Reshaping a minibinder against a bacterial Aha1-like domain

The target is a bacterial Activator of Hsp90 ATPase homologue 1/2-like C-terminal domain-containing protein.

Target sequence: MKNQFTASASVQIHASPAKVWQGLTDPNLIKKYFFGTEAISDWKVGSPLHFKGVWEGKEYLDKGTILQVVPEKLFRYNYLSSFSNMEDVPENYANVTYELSHQNGETSLVVTQDNILSDDARKHSEQNWLFILNELKKLLEGA

Starting binder: MSRAERRRRAVRRARRRARRLLRRLRREGVDENEAYQRVMQYYKDLLEAEGFEMLMPYYLFGDFIEAD

Modelled complex:
């Protein structure tokens, strides 16, 4: 059953769409701005995209599937957090979408995540996404 | 004391300080989103000063700073 809350966050990055795209799909870069998260995939539509990390001394693995790839423009996957109390069934997966656009030497990156359980969770998700996106911006701009 | 135990203590201290900063910024009327960004950066800086990376689970829907 889908929940009605969707989080959205965006950032402007002074870098090419190709460079931003590399940040979204290179596990070595993801690990840096996503605070130790290891992304595991062959990056093909229909393939698994799993996220592995450590929280409070314990390893976790969150499952997902790549849904859509339009290089340098759109990347969509779904995922289910191992920290949720939800069954591992399709309706409990959230869709995460990255959209890129470019003008005047800057790339706009918008992330959305749907199927969020409450408005409070939506707010915290947006704040966390914004922090992550700003870390990506710093990484790619060479700060 | 083990590295894991040192990290847990550092996390507790950093979260306590981060919560105090958030309360102060709210009293000063700072925009909620800006306050959260500054608090998360402060938390990250505190951990790094003690030699630990900030870790954040991919599930980003909880109140990371205020949750117990």

Every structure and every change in binding here is a computer prediction, with nothing measured in the lab.

The first round changes the binder's Y to F at position 36 and F to P at position 64. Y36 lies against the target's Q127 and hydrogen bonds to N128, while F64 rests on the target's W55. Would the binder hold on more firmly? No, less firmly, the prediction says, so the starting design remains the template. F36 keeps both neighbours without the hydrogen bond, P64 finds no lasting contact, and the binder shifts. Either the missing hydroxyl or the missing ring could be responsible.

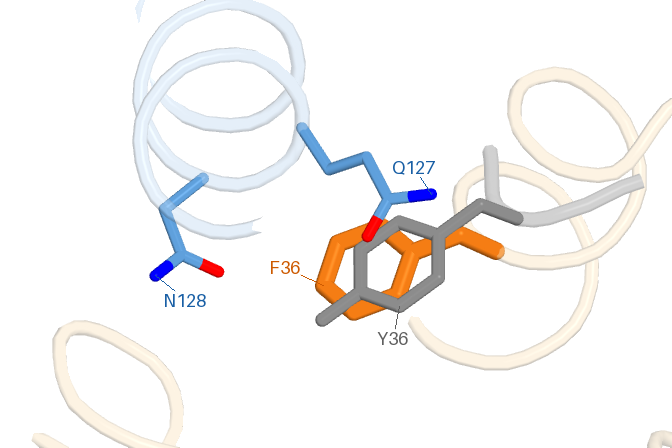
Y to F at position 36 beside the target's Q127 and N128, with the old side chain gray, the new one orange and target residues blue. These views use one predicted model apiece and draw its polar contacts as dashes; the discussion ignores those that don't recur across predictions.

Next come Y to S at position 59 and D to E at position 63, in the binder's third helix. Y59 touches the target's S81 and F83, and D63 its H124. Does predicted binding get worse or better? Better, and both substitutions enter the template. S59 only grazes the target and E63 has no consistent partner, but the binder's M56 gains a backbone hydrogen bond to the target's F35, and its Y58 reaches F35 and Q113. Shedding a bulky ring may let this stretch settle, though neither change is tested alone.

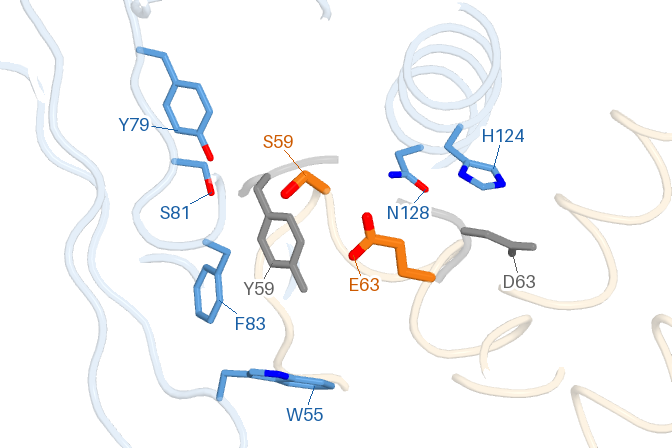
Y to S at position 59 and D to E at position 63, with the target's S81, F83 and H124.

Now take Q to D at position 41 and M to F at position 56. Q41, in the second helix, touches the target's F131 and hydrogen bonds to K138, while M56, in the following loop, contacts its F35 and W55. Does the variant hold on as well as before? No, its predicted hold is far weaker. D41 forms a salt bridge with K138 but sits near the target's negative E135. The binder shifts, and F56 loses W55 and the backbone bond to F35. Charge repulsion and a disturbed loop are both plausible costs.

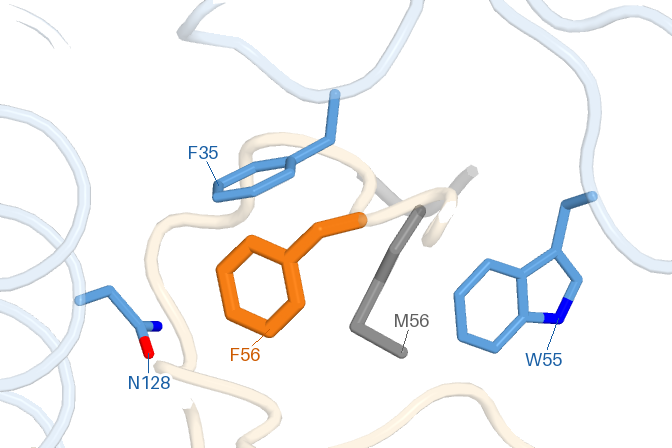
M to F at position 56, with the target's F35 and W55.

The following round tries M to L at position 54, a loop residue resting on the target's F35. Would leucine give a firmer grip? No, the modelled grip is much looser. L54 keeps F35 and adds F131, so its own contacts don't explain the drop. Further along, the binder's Y58 loses the target's Y79 and Q113, suggesting a knock-on effect.

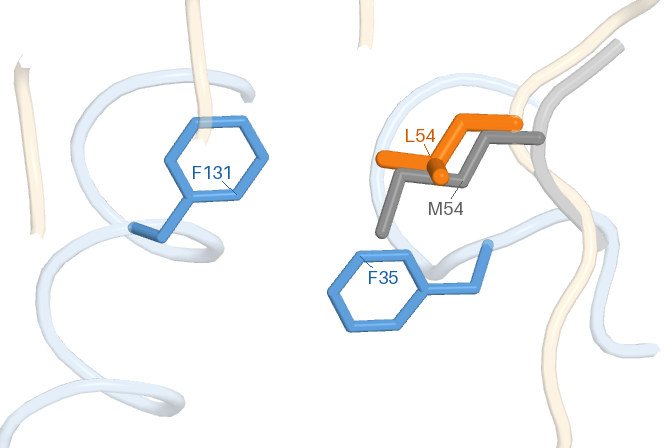
M to L at position 54, with the target's F35 and F131.

What happens when M to L at position 54 comes with S to L at position 59? In the template, M54 touches the target's F35 and S59 brushes its S81 and N128. Predicted binding gets worse. L54 stays on F35, and L59 reaches Y79 and W129 and bonds to N128 through its backbone, but the binder's M56 loses its packing against F35. Filling one space may cost the fit next door.

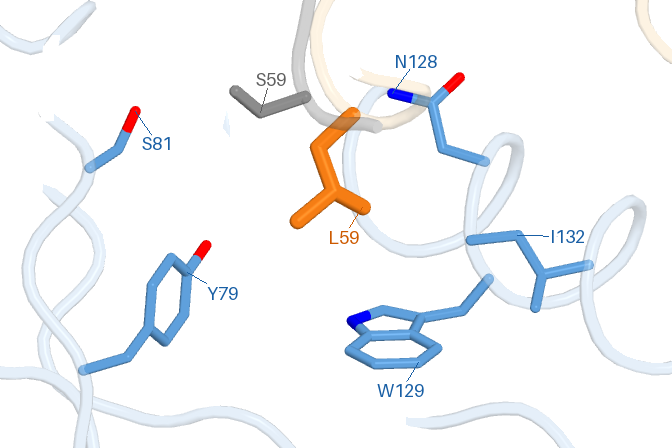
S to L at position 59, with the target's Y79, N128 and W129.

Then come L to D at position 60 and E to D at position 66. The binder's L60 sits against the target's W55 and F83, and E66 hydrogen bonds to its H124. Is the hold as good as before? No, it is predicted to weaken. Both aspartates make only glancing contact. A carboxylate is probably a poor partner for aromatic rings, and D66 may be too short to bond with H124.

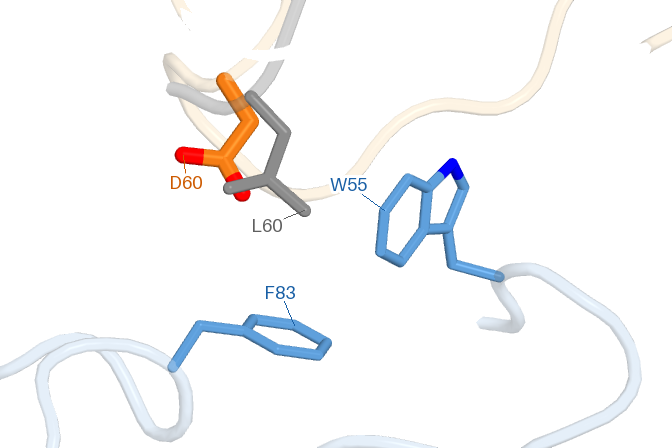
L to D at position 60, with the target's W55 and F83.

Another round pairs Y to F at position 36 with M to F at position 56. Y36 contacts the target's Q127 and N128, and M56 its F35 and W55. Would the pair bind more firmly? No, less firmly, in the prediction. F56 preserves methionine's contacts this time, but F36 loses the hydrogen bond to N128 and the binder's Y58 comes off F35. The larger ring at 56 may crowd its neighbour, though the blame can't be divided.

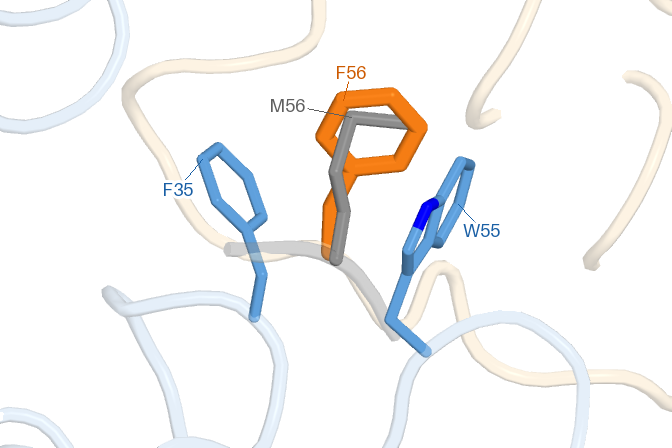
M to F at position 56, beside the target's F35 and W55.

Consider K to H at position 44 and P to M at position 57. K44 lies along the target's F131 and forms a salt bridge with E135, while P57 nestles among its W55, Y60 and F83. Worse or better? Much worse, most likely. H44 touches F35 instead, M57 loses W55, and the binder's M56 loses its backbone bond. Histidine is shorter and mostly uncharged, and methionine lacks proline's stiffness, so both changes could hurt.

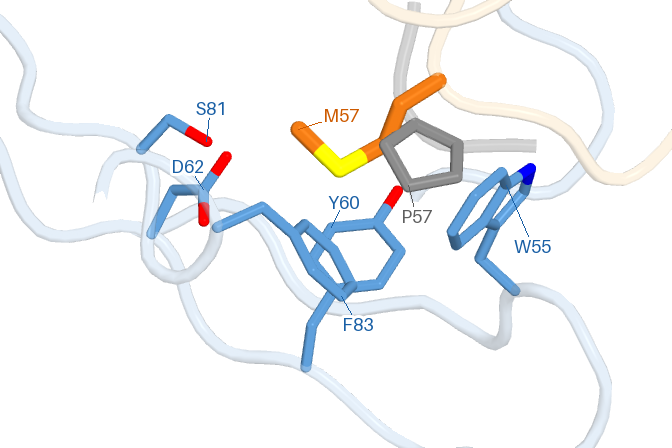
P to M at position 57, with the target's W55, Y60 and F83.

The next pair is K to M at position 44 and L to R at position 60, replacing the salt bridge partner of the target's E135 and a leucine touching its W55 and F83. Does the binder hold on as well? No, the computed hold is far poorer. M44 touches F35 and F131 but cannot pair with E135, and R60 keeps only F83. This probably removes a useful charge and puts one where a greasy side chain fits better.

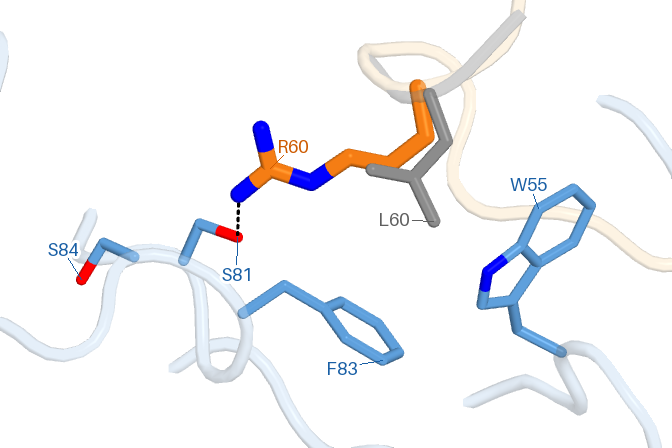
L to R at position 60, with the target's W55 and F83.

Now M to L at position 54 is combined with Y to P at position 58. M54 touches the target's F35, while Y58 contacts its F34, F35, Y79, W129 and I132 and hydrogen bonds to Q113. Would this variant hold more firmly? Yes, the prediction is firmer, and both substitutions join the template. L54 stays on F35, and P58 keeps F34, F35 and a backbone bond to N128. The binder's M40 gains Q127, S59 bonds to N128, and F61 reaches F35. Proline suits the start of a helix and may set up this segment's shape. Since L54 alone did badly, the gain seems to need P58.

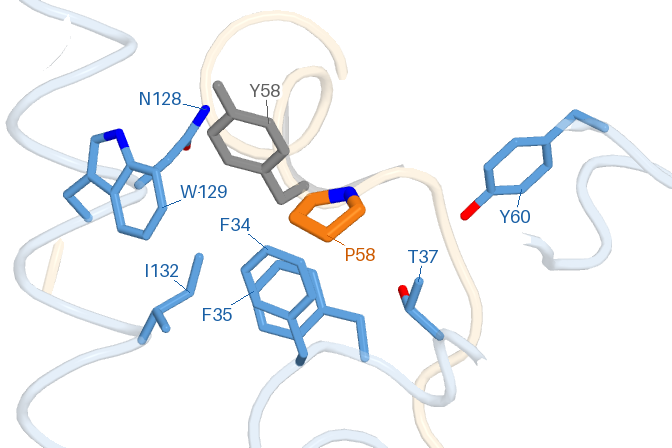
Y to P at position 58, with the target's F34, F35, N128 and I132.

What about P to A at position 58, where proline meets the target's F34, F35 and N128? Binding is expected to get worse. Alanine keeps those contacts, yet the binder's F61 loses F35 and F131, and its M40 loses Q127. Small size is apparently not enough: proline's rigid ring probably helps position the residues around it.

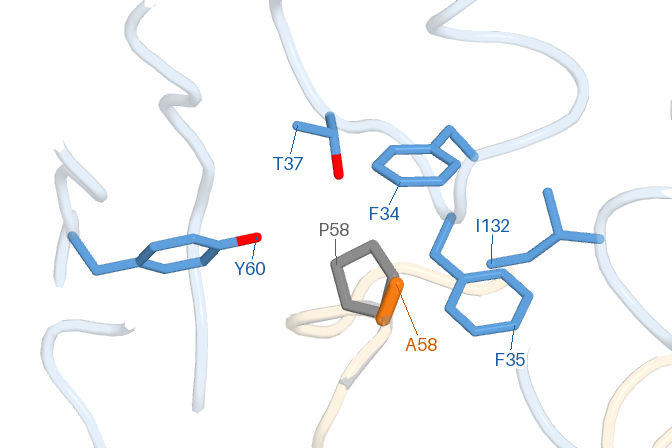
P to A at position 58, with the target's F34 and F35.

Next are Q to N at position 41 and L to K at position 54. Q41 touches the target's F131 and bonds to K138, and L54 rests on its F35. Does the grip hold up? No, it is predicted to be far weaker. N41 barely reaches its partners, K54 moves to the target's G36, and the binder's K44 loses its salt bridge. A shorter amide and a charge in place of a greasy contact could each contribute.

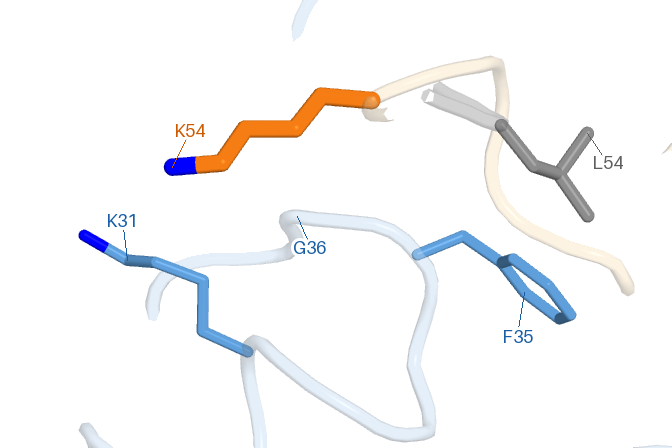
L to K at position 54, with the target's F35 and G36.

Would F to L at position 61, where the ring touches the target's F35 and F131, make the hold firmer? No, it is predicted to be about as firm as before, and the template keeps F61. Leucine retains F35 and trades F131 for N128 and I132, while the binder's M40 loses some contact. This spot seems to accept either hydrophobic shape.

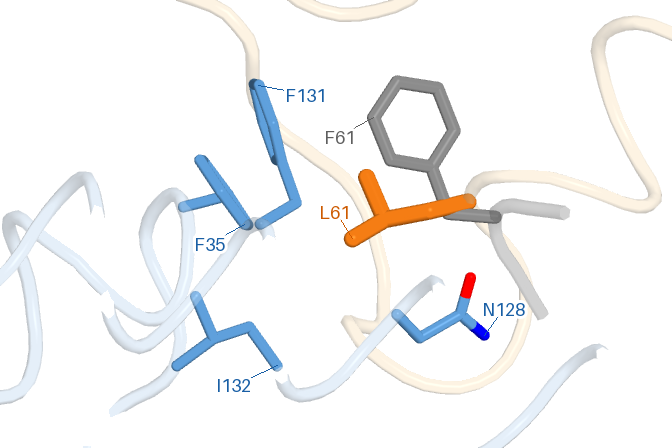
F to L at position 61, with the target's F35, F131 and I132.

Then come K to L at position 44 and S to E at position 59. K44 contacts the target's F131 and E135, and the backbone of S59 bonds to its N128. Does binding improve or decline? It most likely declines. L44 keeps F131 but gives up the salt bridge. E59 hydrogen bonds to S81 but approaches the target's negative D62, so both changes look electrostatically unfavorable.

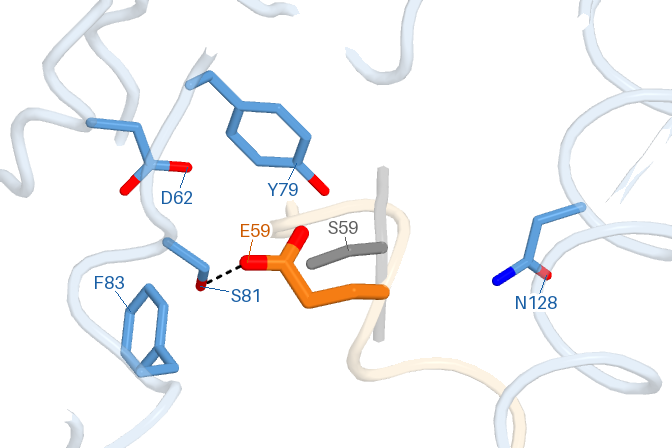
S to E at position 59, with the target's D62 and S81.

Take Y to M at position 36. In this template, Y36 touches the target's H124 and Q127 and hydrogen bonds to H124. Does the variant hold on as well as before? Yes, and even better by prediction, so M36 goes into the template. Methionine touches only Q127, and the contacts don't explain the gain. A flexible chain may sit more easily against the target's helix than the rings of tyrosine or phenylalanine.

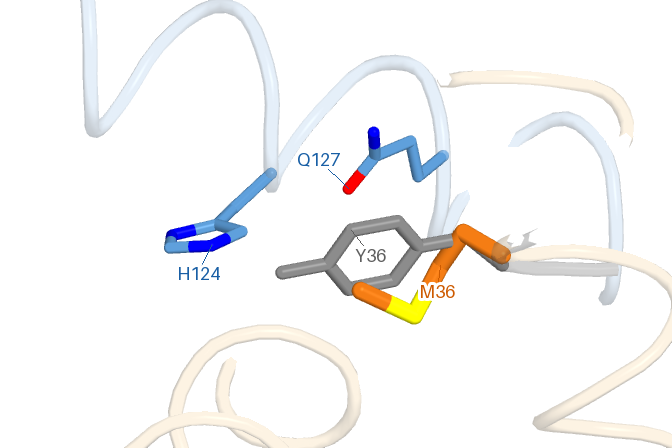
Y to M at position 36, with the target's H124 and Q127.

Now try M to Y at position 40 and P to V at position 58. M40 spans the target's Q127, N128 and F131, and P58 meets its F34, F35 and N128. Would the binder sit more firmly? No, the prediction is far worse and yields no reliable placement, so new contacts can't be read. Tyrosine may be too bulky, and valine lacks proline's backbone constraint, but these are guesses.

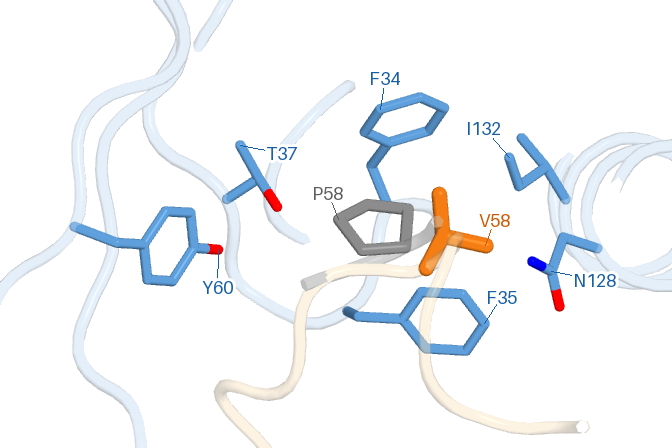
P to V at position 58 in an uncertain placement, with the target's F34, F35 and N128.

Another round makes N to D at position 33 and S to G at position 59. N33 hydrogen bonds to the target's Q127, and S59 to its N128 through the backbone. Better or worse? Far worse, most likely. D33 keeps its bond, but G59 turns to the target's D62 and Y79, and the binder shifts. Glycine's flexibility may unsettle the third helix, though the new charge at 33 can't be ruled out.

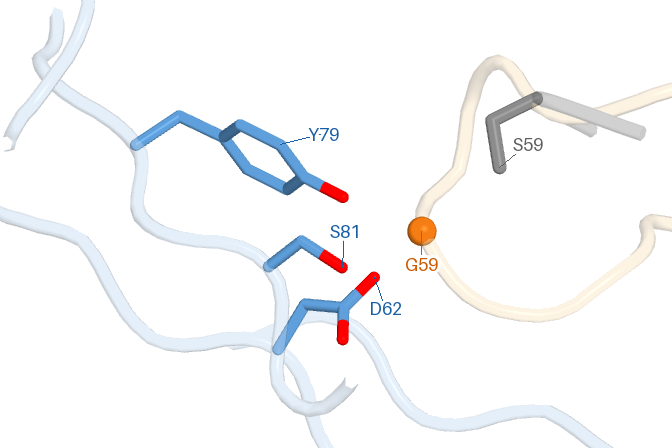
S to G at position 59, with the old binder laid onto the new pose, beside the target's D62 and Y79.

Consider M to F at position 56 with F to K at position 61. M56 touches the target's F35 and W55, and F61 its F35 and F131. Is the hold preserved? No, the modelled hold is much weaker. F56 keeps F35 and swaps W55 for F34, Y60 and I132, while K61 leaves the aromatic pair for A121. Given that leucine was tolerated at 61, losing a hydrophobic side chain there is a likely cost, and F56 may add to it.

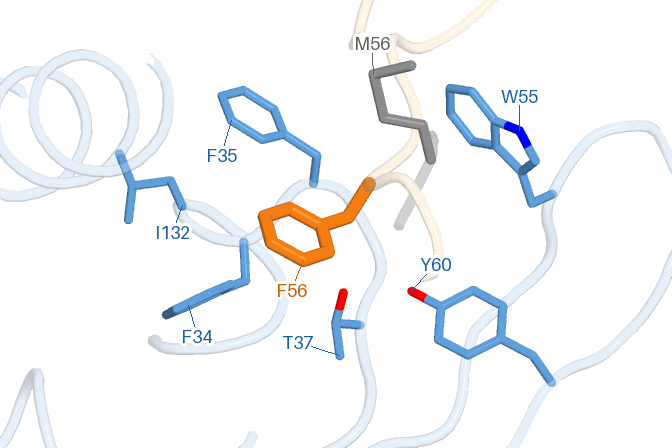
M to F at position 56, with the target's F34, F35, W55 and I132.

Would M to I at position 40, where methionine lies across the target's Q127, N128 and F131, tighten the grip? No, the predicted grip is far looser. I40 reaches only F131, and the binder's K44 loses its salt bridge to E135. A shorter, branched side chain probably cannot follow this surface as methionine does.

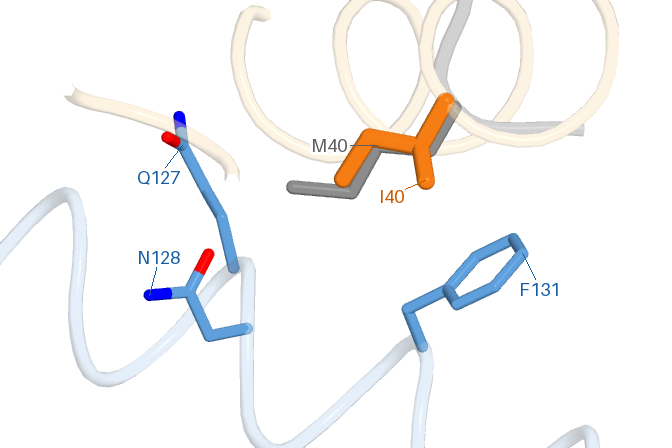
M to I at position 40, with the target's Q127, N128 and F131.

The best design carries M36, L54, P58, S59 and E63. It is predicted to bind far better than the start, with a confidently modelled interface.

Final binder: MSRAERRRRAVRRARRRARRLLRRLRREGVDENEAMQRVMQYYKDLLEAEGFELLMPPSLFGEFIEAD

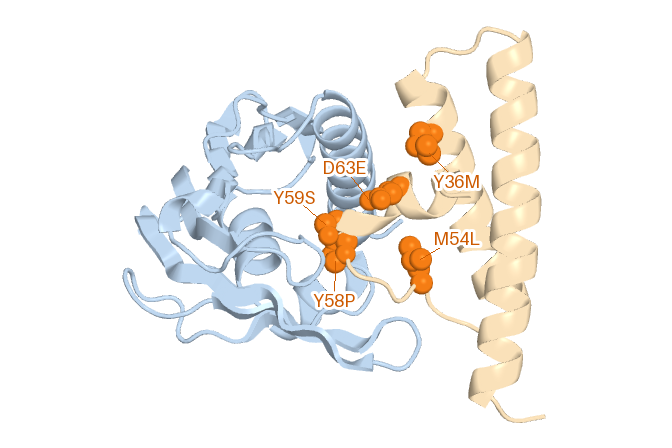
The final complex, with the target pale blue, the binder pale orange and side chains that differ from the start as orange spheres.

The predictions favor a binder that covers two neighbouring surfaces. Along the target's helix from Q127 to K138, they favor flexible methionines at binder positions 36 and 40, a glutamine at 41 long enough to reach K138, and a lysine at 44 to pair with E135. The binder's N33 and Q37 add hydrogen bonds, though Q37 was never varied.

Over the target's aromatic F34, F35, W55, Y60 and F83, they favor hydrophobic residues on a stiff backbone: methionine at 56, prolines at 57 and 58, leucine at 60, and phenylalanine or leucine at 61. Leucine at 54 appears in a gain only alongside P58, and serine is the best-supported choice at 59.

They disfavor charges against those aromatic rings, acids near the target's E135 or D62, isoleucine at 40 and glycine at 59, although many of these were tested only in pairs. Extra contacts alone are a poor guide, since each predicted gain here involves replacing a tyrosine with something smaller.